Biochemist: This site on a Nautiliaceae thioredoxin mixes exposed hydrophobic side chains, charged groups and the backbone of a strand. How does a nanobody cover the greasy parts while satisfying the polar ones?

The target: MKYILTFILIIFIAGCSKNTKPAENHQNIETNQSQQKKPQKENDIIKITFDNFTLKFKENKLIYPKTKTVILFDNNSSYSKAQELVLKKLNVKYYKTDSAYLEKYFNIQYYPTIIVLDKNKTVKYENFTPYEILKAEGF

The starting nanobody: QVQLVESGGGLVQAGGSLRLSCAASGITISDYSMAWYRQDPGKQRALVARIYTRGFTFYDDSVKGRFTISRDNAKNTVHLQMNSLKPEDTAVYYCNAQNRYELNHYWGQGTQVTVSS

Computed backbone of the complex, before any changes:
Amino acid sequence: MKYILTFILIIFIAGCSKNTKPAENHQNIETNQSQQKKPQKENDIIKITFDNFTLKFKENKLIYPKTKTVILFDNNSSYSKAQELVLKKLNVKYYKTDSAYLEKYFNIQYYPTIIVLDKNKTVKYENFTPYEILKAEGF
Amino acid sequence: QVQLVESGGGLVQAGGSLRLSCAASGITISDYSMAWYRQDPGKQRALVARIYTRGFTFYDDSVKGRFTISRDNAKNTVHLQMNSLKPEDTAVYYCNAQNRYELNHYWGQGTQVTVSS
């Protein structure tokens, strides 16, 4: 059980910097250039953009898209590549991401993982899911 | 309370066989995808085999042709028949139940499989 990928930002924050006796300035600054600057705040809305698609969050809660949305989380493993081929065979529009924010929000622990957002519901398929299973689920 | 209880692990010589069993209570397994995962020290649990509610199966490439997952809905049990065992099959094996609408899994406590050369 690996929570490390969901806490990448937490490791970044776990700097013991505020009470150090040496000058602690700037030691934590190099990490602010990471992809975590990708979220934008607009009237307390956080935007996560990936693969030309944007998910929005208000108060750390997903604002569901209006249309059925399929998101593939992969780690470039052979099973992740195989999953992408299955989605293409199904002729499914999907969006790929490795966003740390989304991985934490959806508790992504295995790769590949498919997240389906539809009618205010989240459906999760962890690990490689065969063509026949996705077809039967209406992909 | 959901409970998954594994049994059938133990020590076996290479080339031998074991049959793992998982007895479920608190859920009806016909509504779940049932799986066996393995865990090596210091690593994340990894999927070995899964059987879906419709009866389709998935096997990791390392066990295809040697392992067979099956379910008995009437007894509320899942099995992993492990044949032609190799030393690299040594691990703790966990029974797992998952509904795709839940973000979390149900897990057993695990059973040790040790394959000696």

Structural biologist: Each candidate alters the nanobody in the working design, our best so far. Numbering is sequential along each chain, without antibody conventions. All structures and outcomes here are computed, and none is measured.

Biochemist: Take R50Q/H105Y. Arg50 in CDR2 hydrogen-bonds to the backbone of target Glu126, and His105 in CDR3 also bonds to that glutamate. Does the nanobody stick better?

Structural biologist: No, predicted binding is far worse, with no reliable pose. Disturbing both links to Glu126 may be too much.

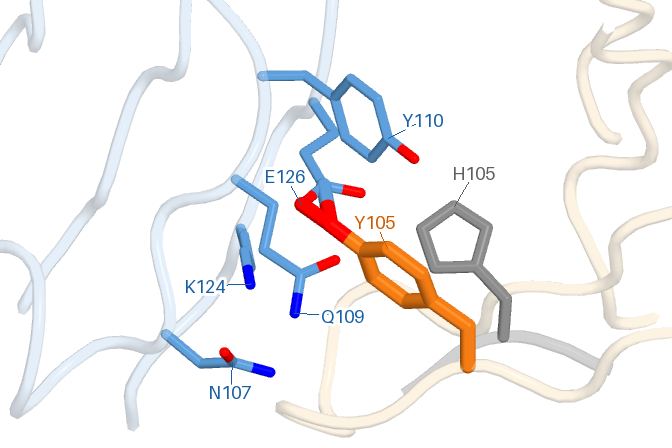
H105Y near target Lys124 and Glu126, with the old side chain gray, the new orange and the target blue. These views use one predicted model apiece and draw its polar contacts as dashes; a bond that most other predictions lack is treated as absent in the text.

Biochemist: How does R50S/F58P change engagement? Phe58 in CDR2 rests against target Tyr79 and Phe128.

Structural biologist: Modelled engagement weakens sharply, and no convincing complex forms. Serine lacks arginine's reach, while proline removes an aromatic ring and may distort the backbone.

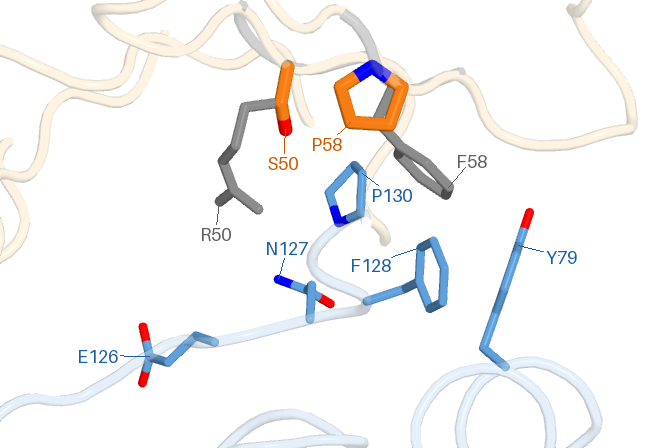
R50S/F58P overlaid on the earlier pose, near target Tyr79, Glu126 and Phe128.

Biochemist: In CDR3, Gln98 hydrogen-bonds to target Glu126, and Arg100 and Leu103 to the Lys124 backbone. Arg100 also touches Val123 and Tyr125 and pairs with Glu137. True or false: F58Y/Q98K/R100K/L103G binds less well.

Structural biologist: True, far less well in the prediction. Without a trustworthy pose, I cannot single out a swap.

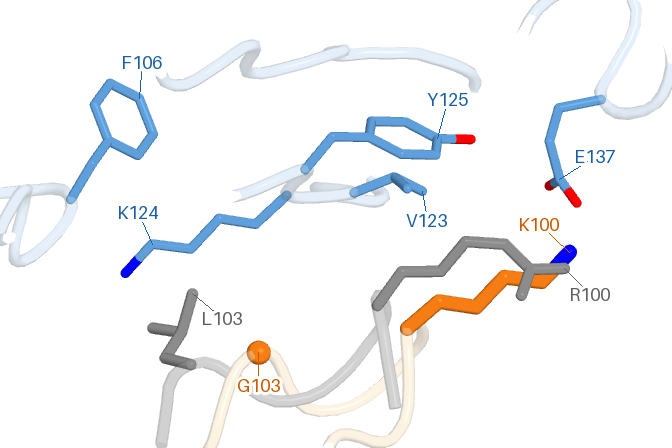
R100K/L103G overlaid on the earlier pose, near target Lys124, Tyr125 and Glu137.

Biochemist: Does F56V/R100S improve binding? Phe56 in CDR2 lies against target Glu132 and Ile133, and Arg100 has that salt bridge.

Structural biologist: Yes, predicted binding improves greatly, making this the working design. Val56 contacts target Pro130 and Ile133. Ser100 keeps the backbone bond to Lys124, adds another through its hydroxyl and touches Tyr125. The salt bridge and Leu103's backbone bond disappear. Smaller residues may seat better, though either swap could be responsible.

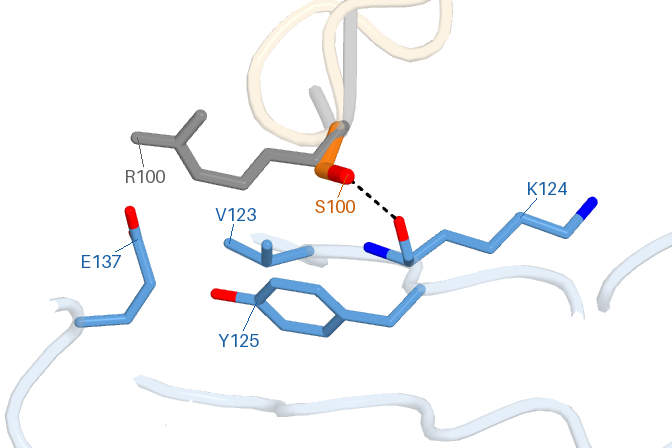
R100S beside target Val123, Lys124, Tyr125 and Glu137.

Biochemist: What does Y52K/Q98L do? Tyr52 in CDR2 covers target Pro130 and Ile133, and Gln98 has its bond to Glu126.

Structural biologist: Computed engagement is much weaker, and the placement is uncertain. Lysine brings charge to a nonpolar patch and leucine cannot replace that hydrogen bond, so both are suspects.

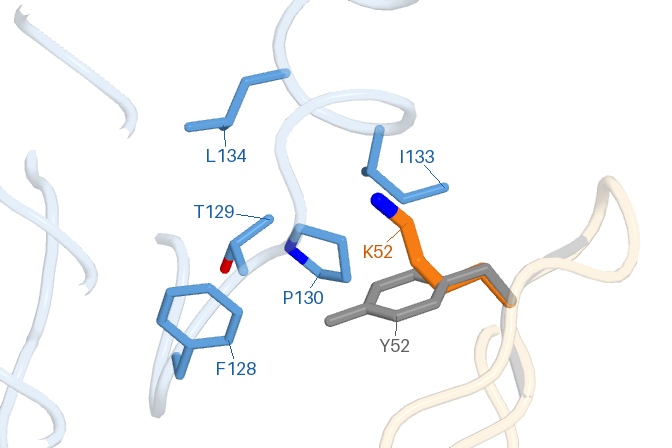
Y52K overlaid on the earlier pose, near target Pro130 and Ile133.

Biochemist: R50V/V56P/F58L/Y101R changes three CDR2 contacts plus Tyr101 in CDR3, which touches target Val123 and hydrogen-bonds to Glu137. Is it true that binding suffers?

Structural biologist: True, the predicted loss is large, with no dependable pose. Stripping Arg50's bond and Phe58's ring together could explain it.

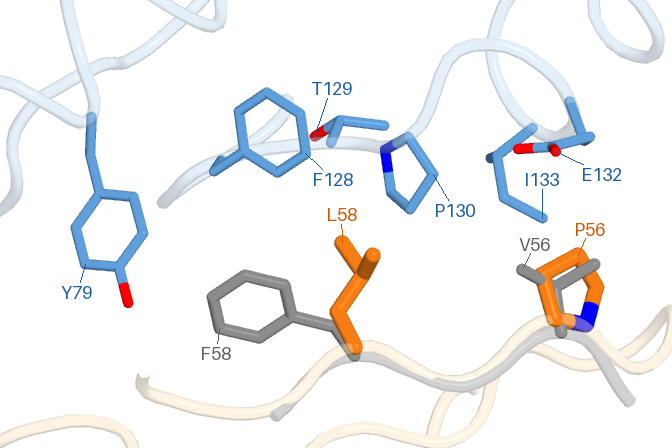
V56P/F58L overlaid on the earlier pose, near target Tyr79, Phe128 and Ile133.

Biochemist: Does R50V/Y52F/R54Y/Y101E stick better? Besides contacts we have met, it changes Arg54 in CDR2, which leans on target Ala136.

Structural biologist: No, it is predicted to be far worse and finds no clear position. Arg50 is gone again, and the new glutamate might repel target Glu137.

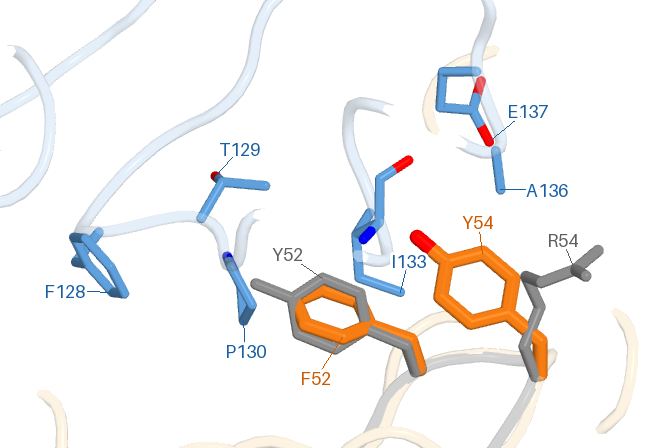
Y52F/R54Y overlaid on the earlier pose, near target Pro130, Ile133 and Ala136.

Biochemist: How about R54N/F58P, at the contacts with target Ala136, Tyr79 and Phe128?

Structural biologist: Modelled engagement falls steeply, leaving no credible complex. Both candidates with Pro58 fare badly, which casts suspicion on it without isolating it.

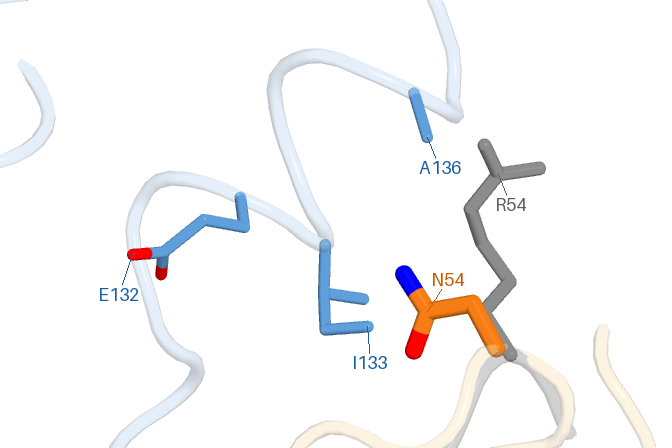
R54N overlaid on the earlier pose, near target Glu132, Ile133 and Ala136.

Biochemist: Ser100 bonds to target Lys124, and Tyr101 to Glu137. True or false: S100Q/Y101N binds less well.

Structural biologist: True, predicted binding declines. Gln100 still touches target Tyr125 but loses the Lys124 bonds, while Asn101 only grazes Val123 and misses Glu137. The loop probably holds the strand more loosely.

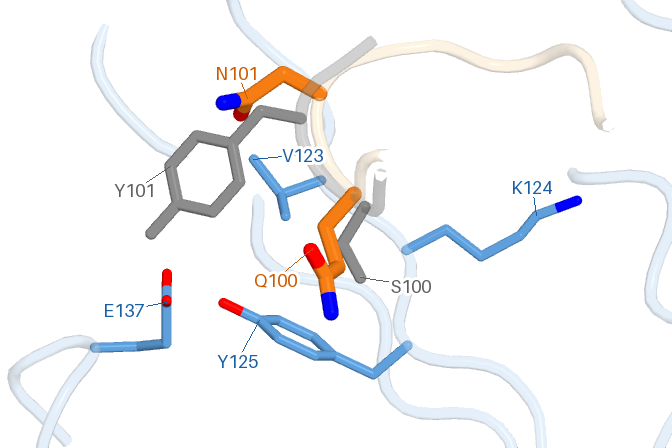
S100Q/Y101N beside target Val123, Lys124, Tyr125 and Glu137.

Biochemist: Does Y52I/R54H/V56D/S100E help? The old residues meet target Pro130, Ile133, Ala136, Lys124 and Tyr125.

Structural biologist: No, computed binding is much worse, and the pose is unresolved. Aspartate against a hydrophobic patch and glutamate near target Glu137 are plausible liabilities.

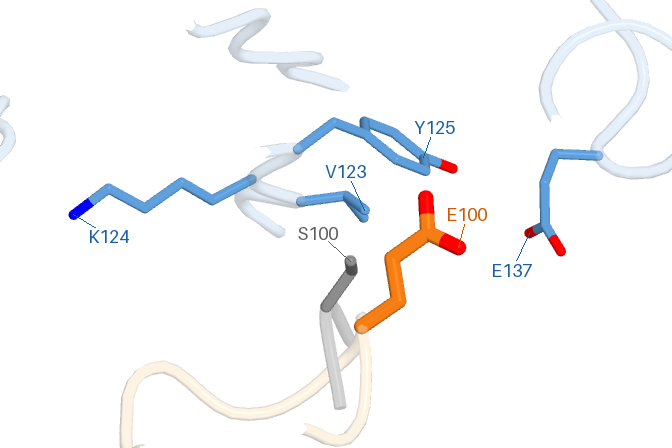
S100E overlaid on the earlier pose, near target Lys124, Tyr125 and Glu137.

Biochemist: How does R50G/Y52V affect engagement, given Arg50's bond to target Glu126 and Tyr52's cover over Pro130 and Ile133?

Structural biologist: It weakens greatly in the prediction, with no settled arrangement. Shrinking both side chains probably leaves CDR2 too little to hold on with.

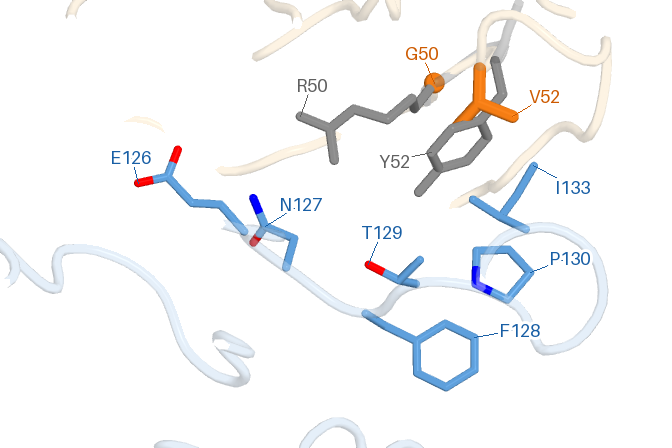
R50G/Y52V overlaid on the earlier pose, near target Glu126, Pro130 and Ile133.

Biochemist: R50L/Y52F alters those same contacts with larger side chains. True or false: it binds less well.

Structural biologist: True, by a wide predicted margin, again without a reliable pose. Phenylalanine preserves the ring, so I suspect leucine, whose side chain cannot hydrogen-bond.

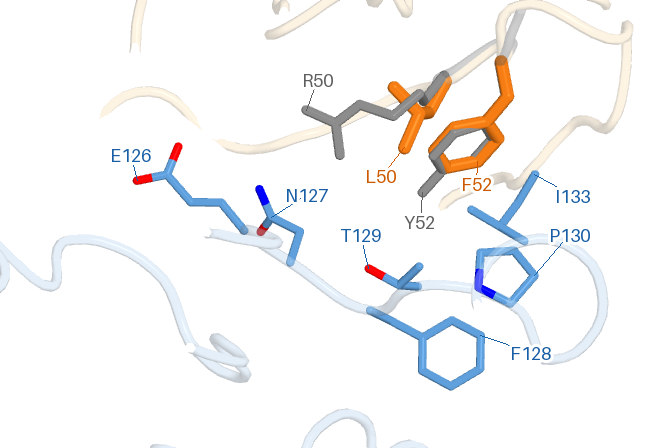
R50L/Y52F overlaid on the earlier pose, near target Glu126, Pro130 and Ile133.

Biochemist: Does Y52W/R54S stick better? Tyr52 sits on target Pro130 and Ile133, and Arg54 on Ala136.

Structural biologist: Yes, predicted binding improves, and this becomes the working design. Trp52 keeps both contacts and adds target Thr129, while Ser54 just brushes Ile133. The broader ring may cover the patch better, although serine could contribute.

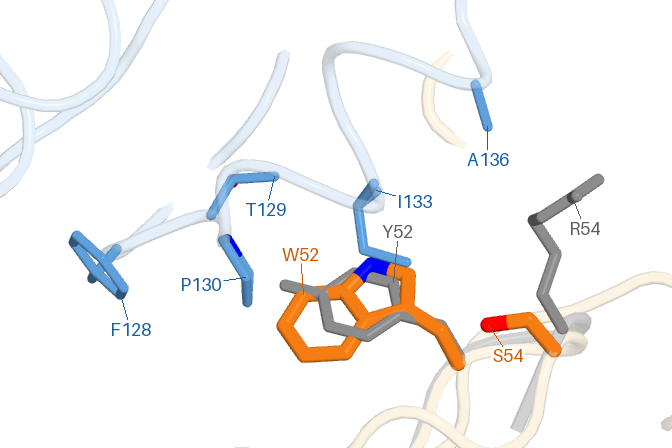
Y52W/R54S beside target Thr129, Pro130, Ile133 and Ala136.

Biochemist: What follows from S100R/Y101E? Ser100 holds the backbone of target Lys124, and Tyr101 reaches Val123 and Glu137.

Structural biologist: Modelled engagement weakens and the pose shifts. Arg100 scarcely meets target Glu137, Glu101 only grazes Tyr3, and the backbone bond is gone. Bulk or charge repulsion may dislodge the loop.

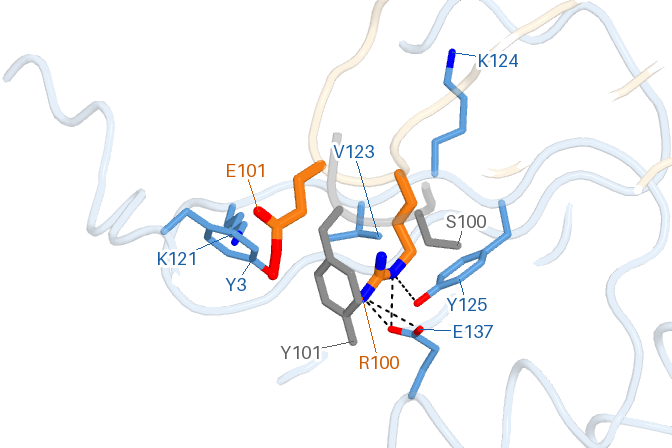
S100R/Y101E with target Tyr3, Lys124 and Glu137.

Biochemist: Q98N/S100P/Y101K/H105T changes that pair too, plus Gln98, now hardly touching target Glu126, and His105, still bonded to it. True or false: it binds less well.

Structural biologist: False, it is predicted to bind better and becomes the working design. Pro100 retains the Tyr125 contact and the backbone bond to target Lys124, presumably through its carbonyl. Lys101 lies along Val123 and forms a salt bridge with Glu137. Asn98 and Thr105 make no lasting contact, and Val56 loses Pro130. The charge pair and a stiffer loop may help, but no swap is isolated.

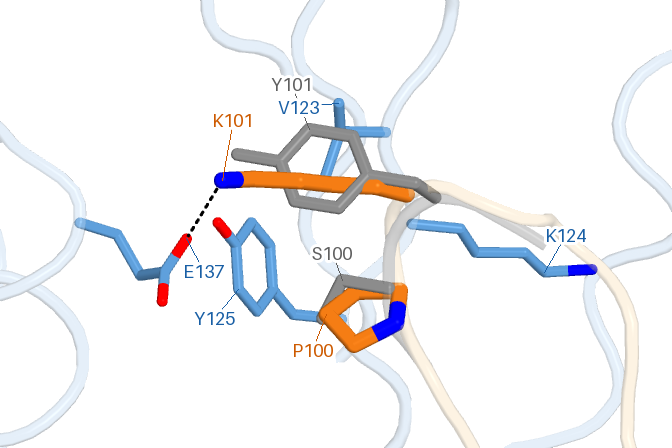
S100P/Y101K near target Val123, Lys124 and Glu137, with the old nanobody overlaid on the new pose.

Biochemist: Does W52Y/K101G/N104D/T105R improve matters? Trp52 spans its patch, Lys101 pairs with target Glu137, and Asn104 and Thr105 have no stable partners.

Structural biologist: No, predicted binding worsens and the nanobody shifts. Tyr52 misses target Thr129, Gly101 merely skims Val123, and Asp104 stays unengaged. Arg105 gains a salt bridge to Glu126, apparently too little compensation.

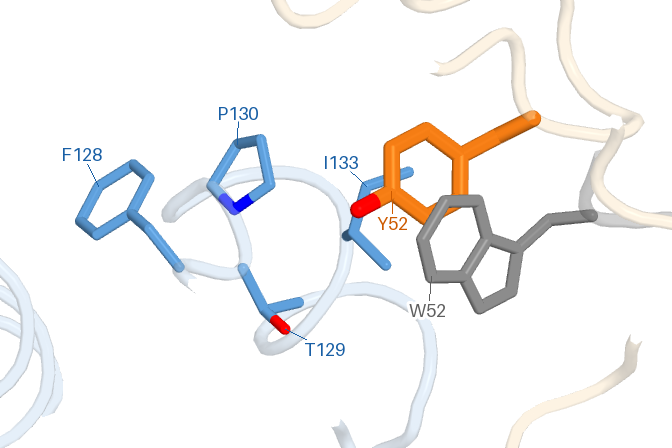
W52Y beside target Thr129, Pro130 and Ile133.

Biochemist: How does L103P/T105K change engagement? Leu103 now touches target Thr122, and Thr105 remains free.

Structural biologist: Computed engagement is about unchanged, so the working design stays. Pro103 loses the contact, while Lys105 pairs with target Glu126. These changes may cancel, or both may matter little.

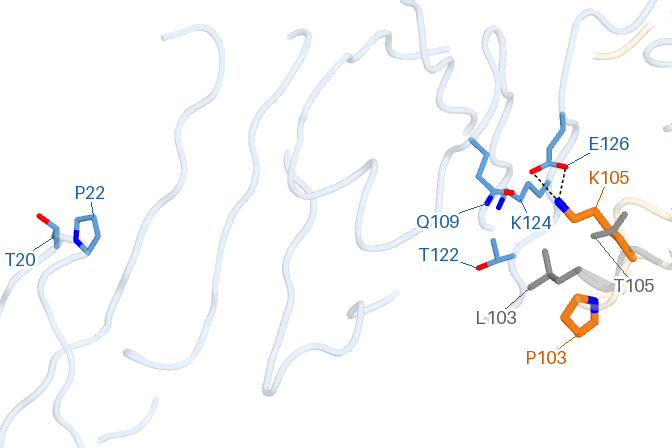
L103P/T105K near target Thr122, Lys124 and Glu126.

Biochemist: R50Y/P100E/K101Y/Y106T changes the partners of target Glu126, Lys124 and Glu137, plus Tyr106 in CDR3, which has none. True or false: it binds less well.

Structural biologist: True, much less well by prediction, with no believable pose. Losing Arg50 and the salt bridge while adding acid near target Glu137 could account for it.

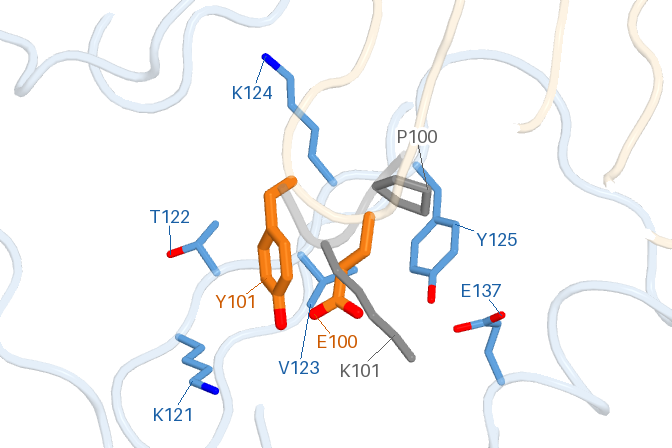
P100E/K101Y overlaid on the earlier pose, near target Val123, Lys124 and Glu137.

Biochemist: Which design is best overall?

Structural biologist: The one carrying Y52W/R54S/F56V/Q98N/R100P/Y101K/H105T relative to the start. Its predicted binding is far better, and its modelled interface is well defined.

Its sequence: QVQLVESGGGLVQAGGSLRLSCAASGITISDYSMAWYRQDPGKQRALVARIWTSGVTFYDDSVKGRFTISRDNAKNTVHLQMNSLKPEDTAVYYCNANNPKELNTYWGQGTQVTVSS

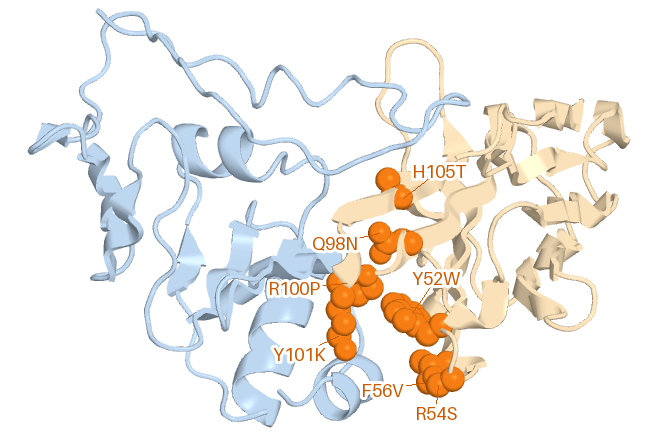
The whole final complex, target pale blue and nanobody pale orange, with changed side chains as orange spheres.

Biochemist: So what does this target want?

Structural biologist: In CDR2, the predictions favor Arg50 bonding to the backbone of target Glu126, a broad ring at 52 over Thr129, Pro130 and Ile133, valine at 56 against Ile133, and Phe58 against Tyr79 and Phe128. In CDR3, they favor compact serine or proline at 100, preserving the backbone bond to target Lys124, and lysine at 101 reaching across Val123 to Glu137.

The nanobody's framework, never varied, also takes part: Tyr37 and Leu47 meet target Asn127, Gln44 bonds to Gln109, and Asp60 and Asp61 bond to Tyr79. A salt bridge from nanobody position 105 appears optional.

The predictions discourage replacing Arg50 or Phe58, losing the ring at 52, and putting acids at 56, 100 or 101. Since swaps always come in groups, each preference remains an inference.